Nanobody substitutions at the surface of a MoaD/ThiS family protein

A phenylalanine sits in a loop near the C terminus of the target, a MoaD/ThiS family protein from a Syntrophomonadaceae bacterium. Beside it run strands bearing hydrophobic side chains, bordered by charged residues. The binder is a 125-residue nanobody. All structures and outcomes here come from a model, and however plausible, they remain unmeasured predictions.

Target sequence: MQYCDKKEKDDGMQISYRALGELKQKMNPAEGVIKTEDQLDVETLLGILGINRKDLVIMVNDHKADVGDLLRDGDRVVIIPFVVGG

Starting nanobody: QVQLVESGGGSVQAGGSLRLSCAASGNTSSLLIMGWFRQGPGKEREGVASILTDDGRTYYTDSVKGRFTISQDNAKNTIYLQMNSLKPEDTAMYFCAGFDLAAIIAGGDDLYHYWGRGTQVTVSS

Numbering is sequential along each chain and follows no antibody scheme. Initially, the nanobody's CDR1 and CDR2 loops gather around that phenylalanine, target Phe82, while CDR3 stretches from target Met59 and Ile80 to Arg18 and Lys24. All substitutions are in the binder. Each mutant is made from, and compared with, the incumbent, the best design so far.

1. With p.Ile104Val and p.Asp109Tyr in CDR3, computed binding is essentially unchanged. The shorter Val104 keeps a backbone hydrogen bond to target Arg18 but loses target Leu20. Tyr109 gives up salt bridges to target Arg18 and Lys24, instead packing against them and hydrogen-bonding to target Gly21 and Glu31. Gains may offset losses, and the starting design remains the incumbent.

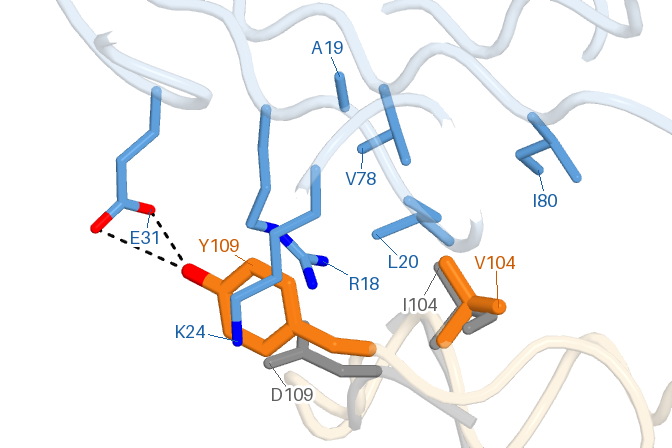
Binder p.Asp109Tyr and p.Ile104Val near target Arg18, Leu20 and Lys24, with old side chains gray, new ones orange and target residues blue. In every panel, a dashed line is a polar contact in that particular model; a bond that most other predictions lack is treated as absent in the text.

2. The pair p.Ile33Val (CDR1) and p.Tyr59Lys (CDR2) is predicted to leave binding much as it was. Both new side chains still lie against target Phe82, although Lys59 lacks the tyrosine's contact with target Val84, and binder Asp109 loses its salt bridge to target Arg18. Lysine's aliphatic stem may partly replace the ring. Neither substitution is kept.

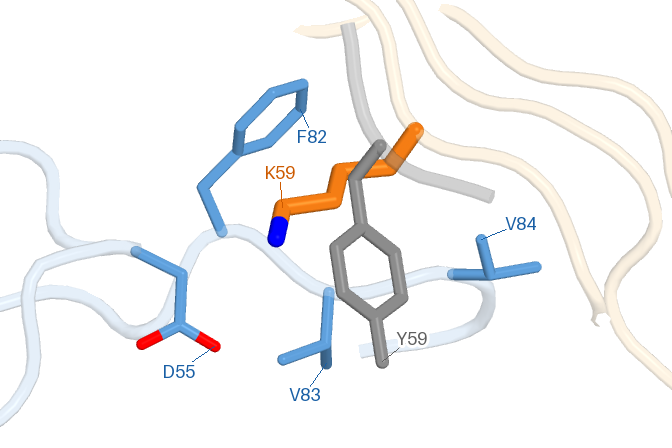
Binder p.Tyr59Lys beside target Asp55, Phe82, Val83 and Val84.

3. Combining p.Leu52Phe with p.Tyr59Met in CDR2 is predicted to impair binding, so the incumbent stands. Binder Leu52 rests on target Val57 and Phe82, and Tyr59 on target Phe82 and Val84, but the mutant cannot be placed reliably. A ring at 52 may crowd this patch, though the two effects cannot be separated.

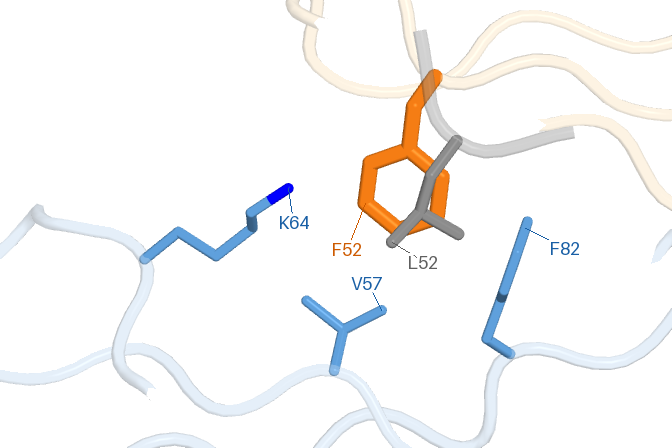
Binder p.Leu52Phe among target Val57, Lys64 and Phe82.

4. When p.Leu52Pro (CDR2) accompanies p.Ala103Arg (CDR3), computed binding goes up. Pro52 preserves the packing on target Val57 and Phe82, while position 103 has no persistent contact before or after. Binder Leu32 and Ile33 now reach target Val57, and binder Thr53 gains a backbone hydrogen bond to target Lys64, although binder Asp54 and Asp109 lose salt bridges to target Lys64 and Arg18, respectively. The compact, rigid proline may let the loops settle closer, but its contribution is not isolated. This mutant becomes the incumbent.

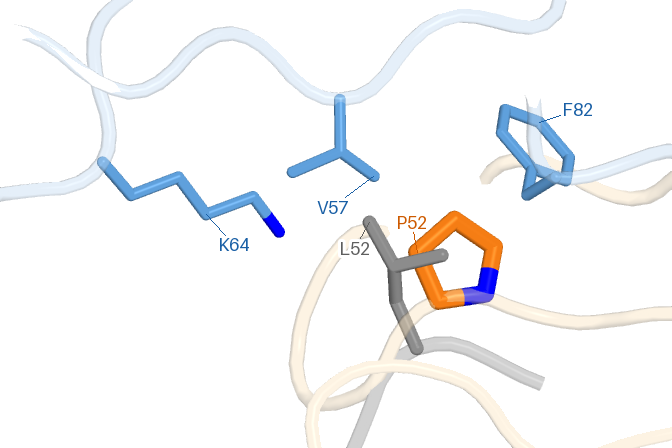
Binder p.Leu52Pro among target Val57, Lys64 and Phe82.

5. The CDR3 substitutions p.Asp109Glu and p.His113Tyr make little difference to computed binding and are dropped. Glutamate conserves the charge and the salt bridge to target Lys24, and neither residue at 113 engages the target steadily. Elsewhere, packing gained on target Ile80 and Val84 may balance packing lost on Leu20, Val57 and Met59.

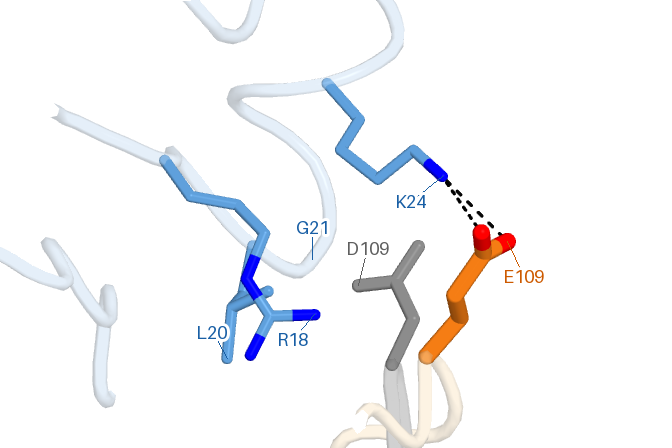
Binder p.Asp109Glu near target Arg18, Leu20, Gly21 and Lys24.

6. After p.Asp54Glu (CDR2) and p.Phe99Arg (CDR3), predicted binding stays about level. Either acid at 54 only grazes target Lys64. Arg99 merely brushes target Ile80 and Pro81, whereas the phenylalanine packs against Ile80. Binder Ile104 shifts from target Leu20 to Ile80, perhaps compensating. The incumbent is retained.

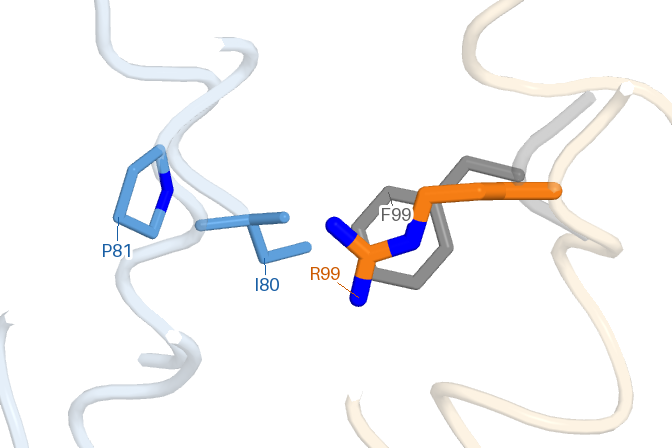
Binder p.Phe99Arg beside target Ile80 and Pro81.

7. Together, p.Leu32Trp and p.Ile33Met (CDR1) and p.Gly107Asp (CDR3) are predicted to destabilize the complex severely, and are discarded. In the incumbent, Leu32 covers target Val57 and Met59, Ile33 covers target Val57 and Phe82, and Gly107 skims target Arg18. No dependable arrangement emerges for the mutant. Tryptophan may be too bulky here, but any of the three could be responsible.

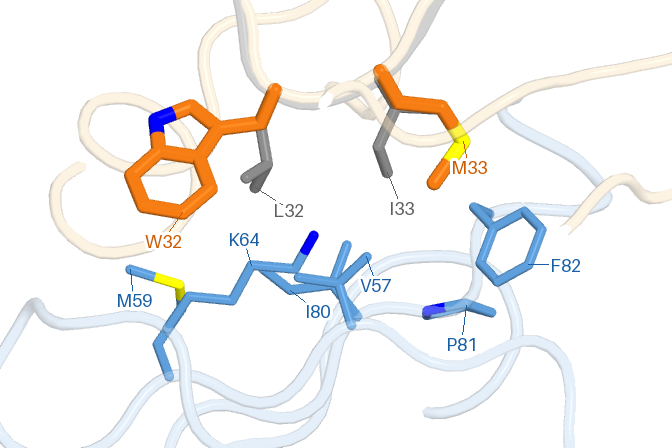
Binder p.Ile33Met and p.Leu32Trp, superposed on the incumbent's pose, near target Val57, Met59 and Phe82.

8. Introducing p.Tyr59His (CDR2) and p.Tyr112Phe (CDR3) is predicted to improve binding. His59 maintains the tyrosine's packing on target Phe82 and Val83, and its imidazole adds a hydrogen bond to the backbone of target Val84. Phe112 loses faint contacts with the target's tail, and binder Leu32 leaves target Val57. The new bond is a plausible but unproven cause of the gain. Both substitutions are carried forward.

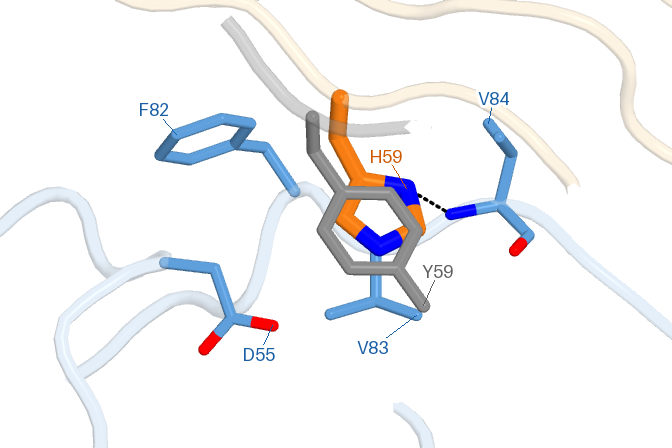
Binder p.Tyr59His beside target Phe82, Val83 and Val84.

9. With p.Ser50Met and p.His59Met in CDR2, computed binding goes down sharply. Ser50 and His59 hydrogen-bond to the target backbone at Phe82 and Val84, respectively, and methionine side chains cannot replace these bonds. Both methionines pack on target Phe82, and binder Met59 also spreads over target Asp55, Leu56 and Val57. The added packing apparently fails to repay the lost bonds or extra bulk, and the incumbent stays.

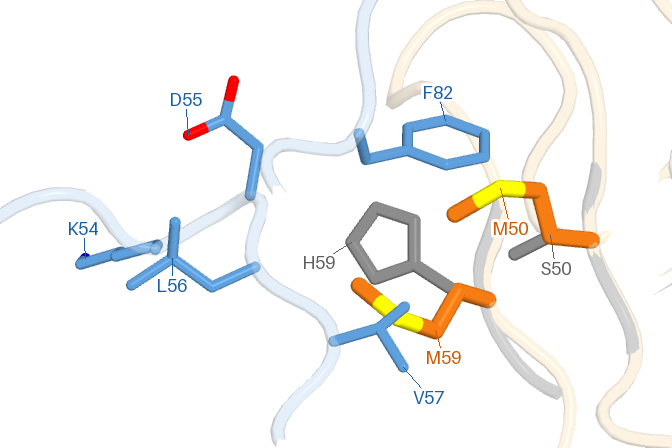
Binder p.His59Met and p.Ser50Met near target Asp55, Val57 and Phe82, with the earlier binder superposed on the new pose.

10. The set p.Leu32Lys (CDR1), p.Pro52Ala and p.Asp54Asn (CDR2) is predicted to impair binding greatly and is not adopted. Leu32 ordinarily rests on target Met59, Pro52 on target Val57 and Phe82, and Asp54 just reaches target Lys64. The mutant's position is uncertain, so charge against a hydrophobic surface and loss of proline's rigidity are only possible explanations.

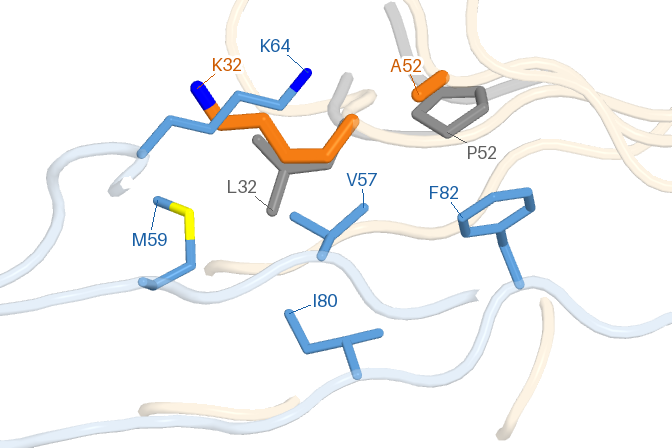
Binder p.Pro52Ala and p.Leu32Lys, superposed on the incumbent's pose, near target Val57, Met59 and Phe82.

11. For p.Phe99Tyr with p.Asp109Glu in CDR3, computed binding hardly moves. Tyr99 lies on target Ile80 as phenylalanine does, suggesting room for the hydroxyl. Glu109 loses a marginal contact with target Gly21, while neighboring binder Asp110 forms a salt bridge to target Lys24 without evident net benefit. The incumbent is unchanged.

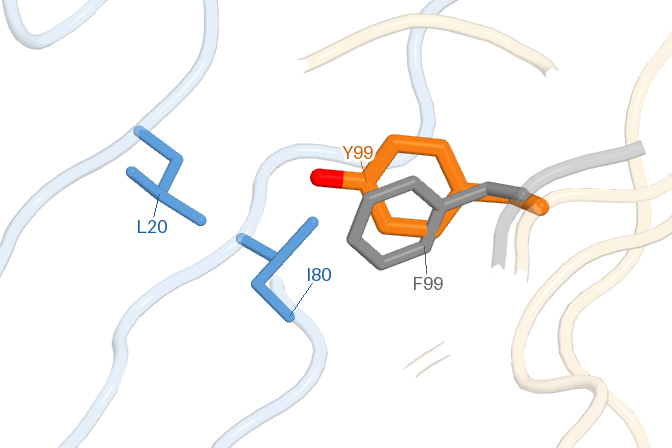
Binder p.Phe99Tyr near target Leu20 and Ile80.

12. A mutant carrying p.Arg57Gln and p.His59Phe (CDR2) with p.Gly108Gln (CDR3) shows a steep fall in computed binding and is set aside. The incumbent's Arg57 hydrogen-bonds to the backbone of target Lys54 and Leu56 while packing on Phe82. Glutamine is shorter and uncharged, and Phe59 cannot reproduce histidine's bond to target Val84. Gly108 only skirts target Lys24. Without a trustworthy pose, these changes cannot be weighed individually.

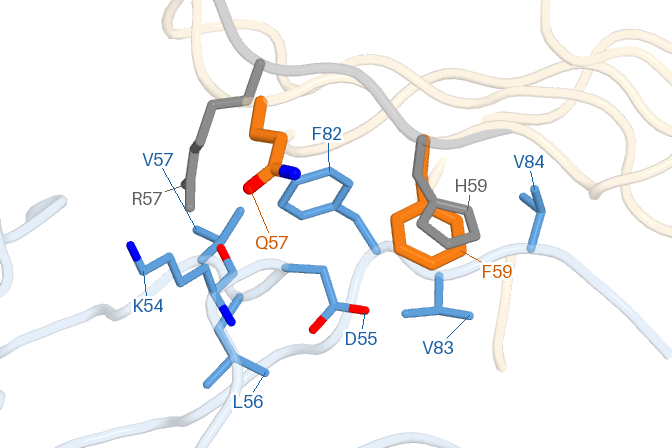
Binder p.His59Phe and p.Arg57Gln, superposed on the incumbent's pose, near target Lys54, Leu56, Phe82 and Val84.

13. The combination of p.Leu32Phe (CDR1) with p.Asp54Ala and p.Thr58Ala (CDR2) is predicted to destabilize the complex markedly. Asp54 and Thr58 have only glancing contacts with target Lys64 and Phe82, so suspicion falls on replacing Leu32, which packs against target Met59. The mutant has no well-defined placement, however, and the alanines could also disturb the loop's shape. The incumbent remains.

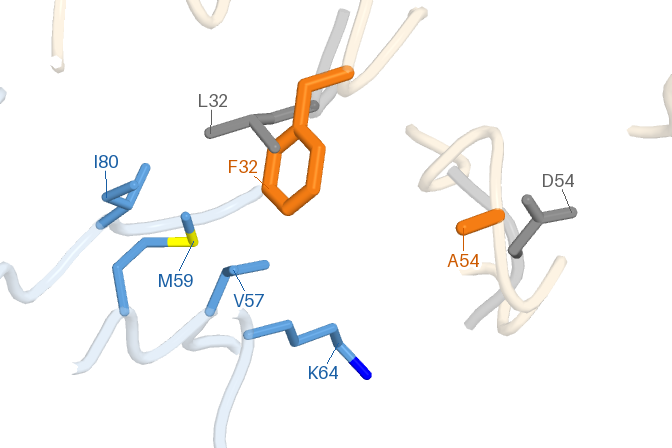
Binder p.Leu32Phe and p.Asp54Ala near target Val57, Met59 and Lys64.

14. Under p.Leu32Tyr (CDR1), p.His59Ser (CDR2) and p.Leu111Ala (CDR3), computed binding goes down by a wide margin. Tyr32 retains target Met59 and adds Lys64. Ser59 still touches target Phe82 but loses Val83 and the hydrogen bond to Val84, while Ala111 gives up the leucine's packing on target Ile80. The two shortened side chains may leave hydrophobic surface uncovered. None of the three is retained.

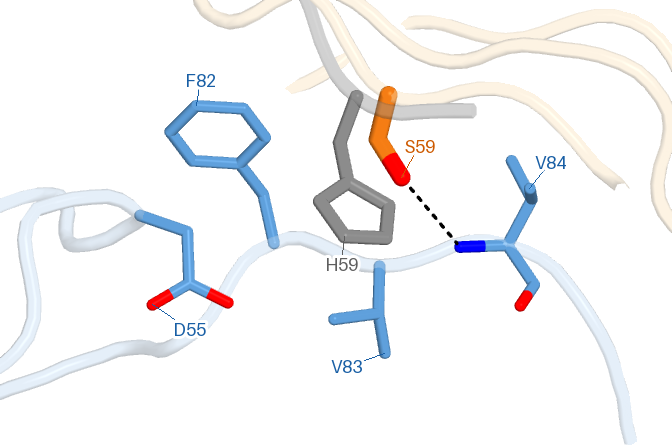
Binder p.His59Ser beside target Phe82, Val83 and Val84.

15. Pairing p.His59Thr (CDR2) with p.Asp109Gly (CDR3) is predicted to impair binding. Thr59 still packs on target Phe82 and Val83, but hydrogen-bonds to the backbone of Phe82 instead of Val84. Gly109 loses only a slight contact with target Gly21. These modest changes do not clearly explain the decline, although glycine may loosen CDR3. The incumbent holds.

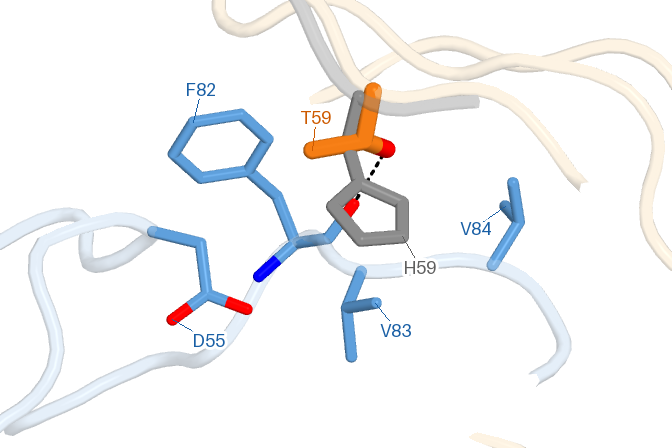
Binder p.His59Thr beside target Phe82, Val83 and Val84.

16. With the CDR2 substitutions p.Thr53Glu and p.Arg57Ile, computed binding drops heavily, and both are rejected. Thr53 normally makes a backbone hydrogen bond to target Lys64. Isoleucine is nonpolar and cannot supply arginine's bonds to the backbone of target Lys54 and Leu56. That is a likely cost, though the model finds no convincing orientation in which to examine it.

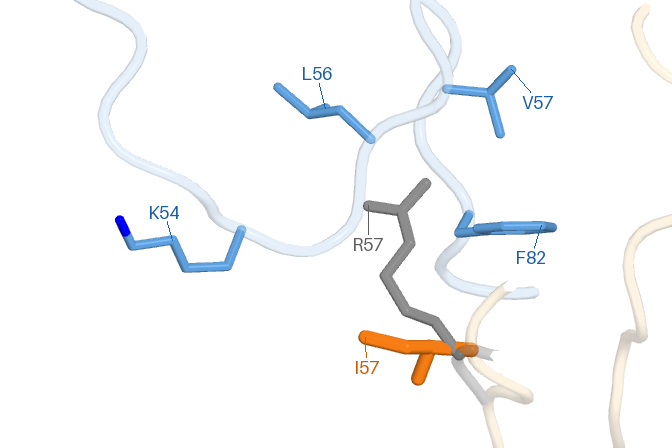
Binder p.Arg57Ile near target Lys54, Leu56, Val57 and Phe82.

17. Placing two tyrosines in CDR2, p.Ser50Tyr and p.Arg57Tyr, is predicted to destabilize the complex strongly. The mutant's docking is unresolved. A ring may not fit where the small Ser50 meets the backbone of target Phe82, and tyrosine is unlikely to mimic the guanidinium group of Arg57 at target Lys54 and Leu56. The incumbent is kept.

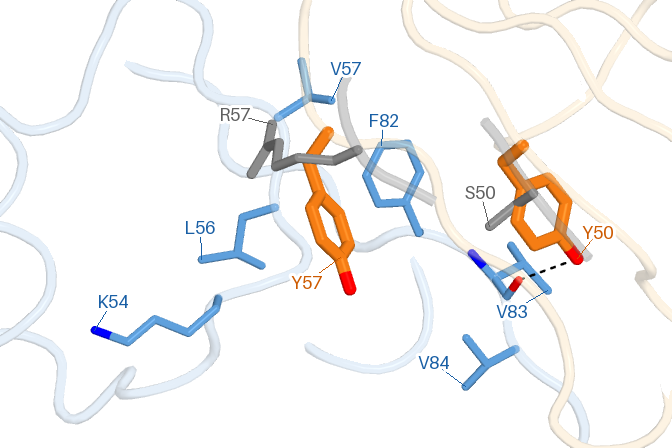
Binder p.Arg57Tyr and p.Ser50Tyr near target Lys54, Leu56 and Phe82.

18. With p.Asp55Glu and p.His59Met (CDR2) and p.Leu101Tyr (CDR3), computed binding goes up. Glu55 preserves the salt bridge to target Lys64. Binder Met59 forfeits the hydrogen bond to target Val84 but packs on target Asp55, Phe82 and Val83. Where Leu101 packs only on target Met59, Tyr101 also covers target Asp62, Val78 and Ile80 and hydrogen-bonds to Asp62. Binder Leu32 regains target Val57, and binder Asp110 pairs with target Lys24. Tyrosine's broad ring and polar tip seem well matched to this mixed surface, although no mutant tests it alone. All three substitutions are kept.

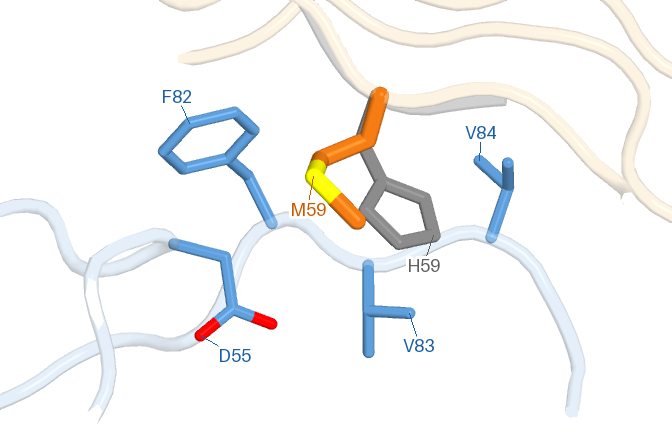
Binder p.His59Met beside target Asp55, Phe82, Val83 and Val84.

Mutant 18 is the best design overall, with a confidently modelled interface and far better predicted binding than the start. It carries p.Leu52Pro, p.Asp55Glu, p.Tyr59Met, p.Leu101Tyr, p.Ala103Arg and p.Tyr112Phe.

Final nanobody: QVQLVESGGGSVQAGGSLRLSCAASGNTSSLLIMGWFRQGPGKEREGVASIPTDEGRTMYTDSVKGRFTISQDNAKNTIYLQMNSLKPEDTAMYFCAGFDYARIIAGGDDLFHYWGRGTQVTVSS

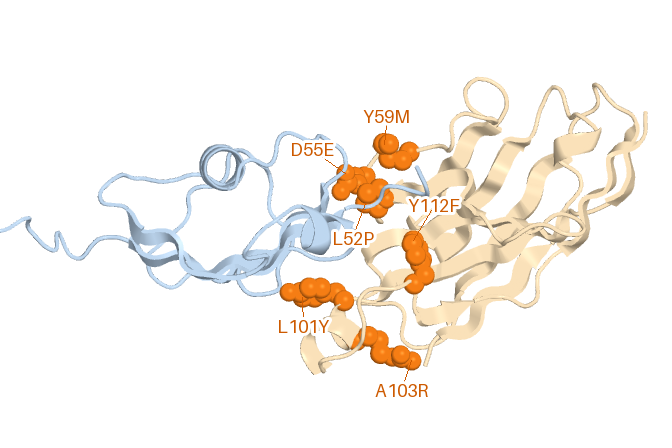
The final complex, with the target pale blue, the binder pale orange and side chains that differ from the start shown as orange spheres.

The predictions favor a binder that encloses target Phe82 and Val57 with compact hydrophobic residues, here Leu32, Ile33 and Pro52, and satisfies the nearby target backbone through a small Ser50 and a long, hydrogen-bonding Arg57. Binder position 59 should cover target Phe82, and histidine and methionine each appear in improved designs. Methionine's success beside Ser50 suggests that enlarging position 50 is the greater liability in mutant 9. Across target Met59, Asp62, Val78 and Ile80, the favored design places tyrosine at 101, supported by Phe99 on target Ile80. At the margins, binder Thr53 and an acid at 55 meet target Lys64, and binder Asp110 meets target Lys24, while positions 99 and 109 tolerate some variation.

The predictions disfavor aromatic or charged residues at binder position 32, bulk at 50 or 52, replacement of Arg57 and, more tentatively, short side chains at 59 and 111. Each of these appears only alongside other substitutions, so the cautions are firmest where the pattern recurs, at positions 32, 50 and 57.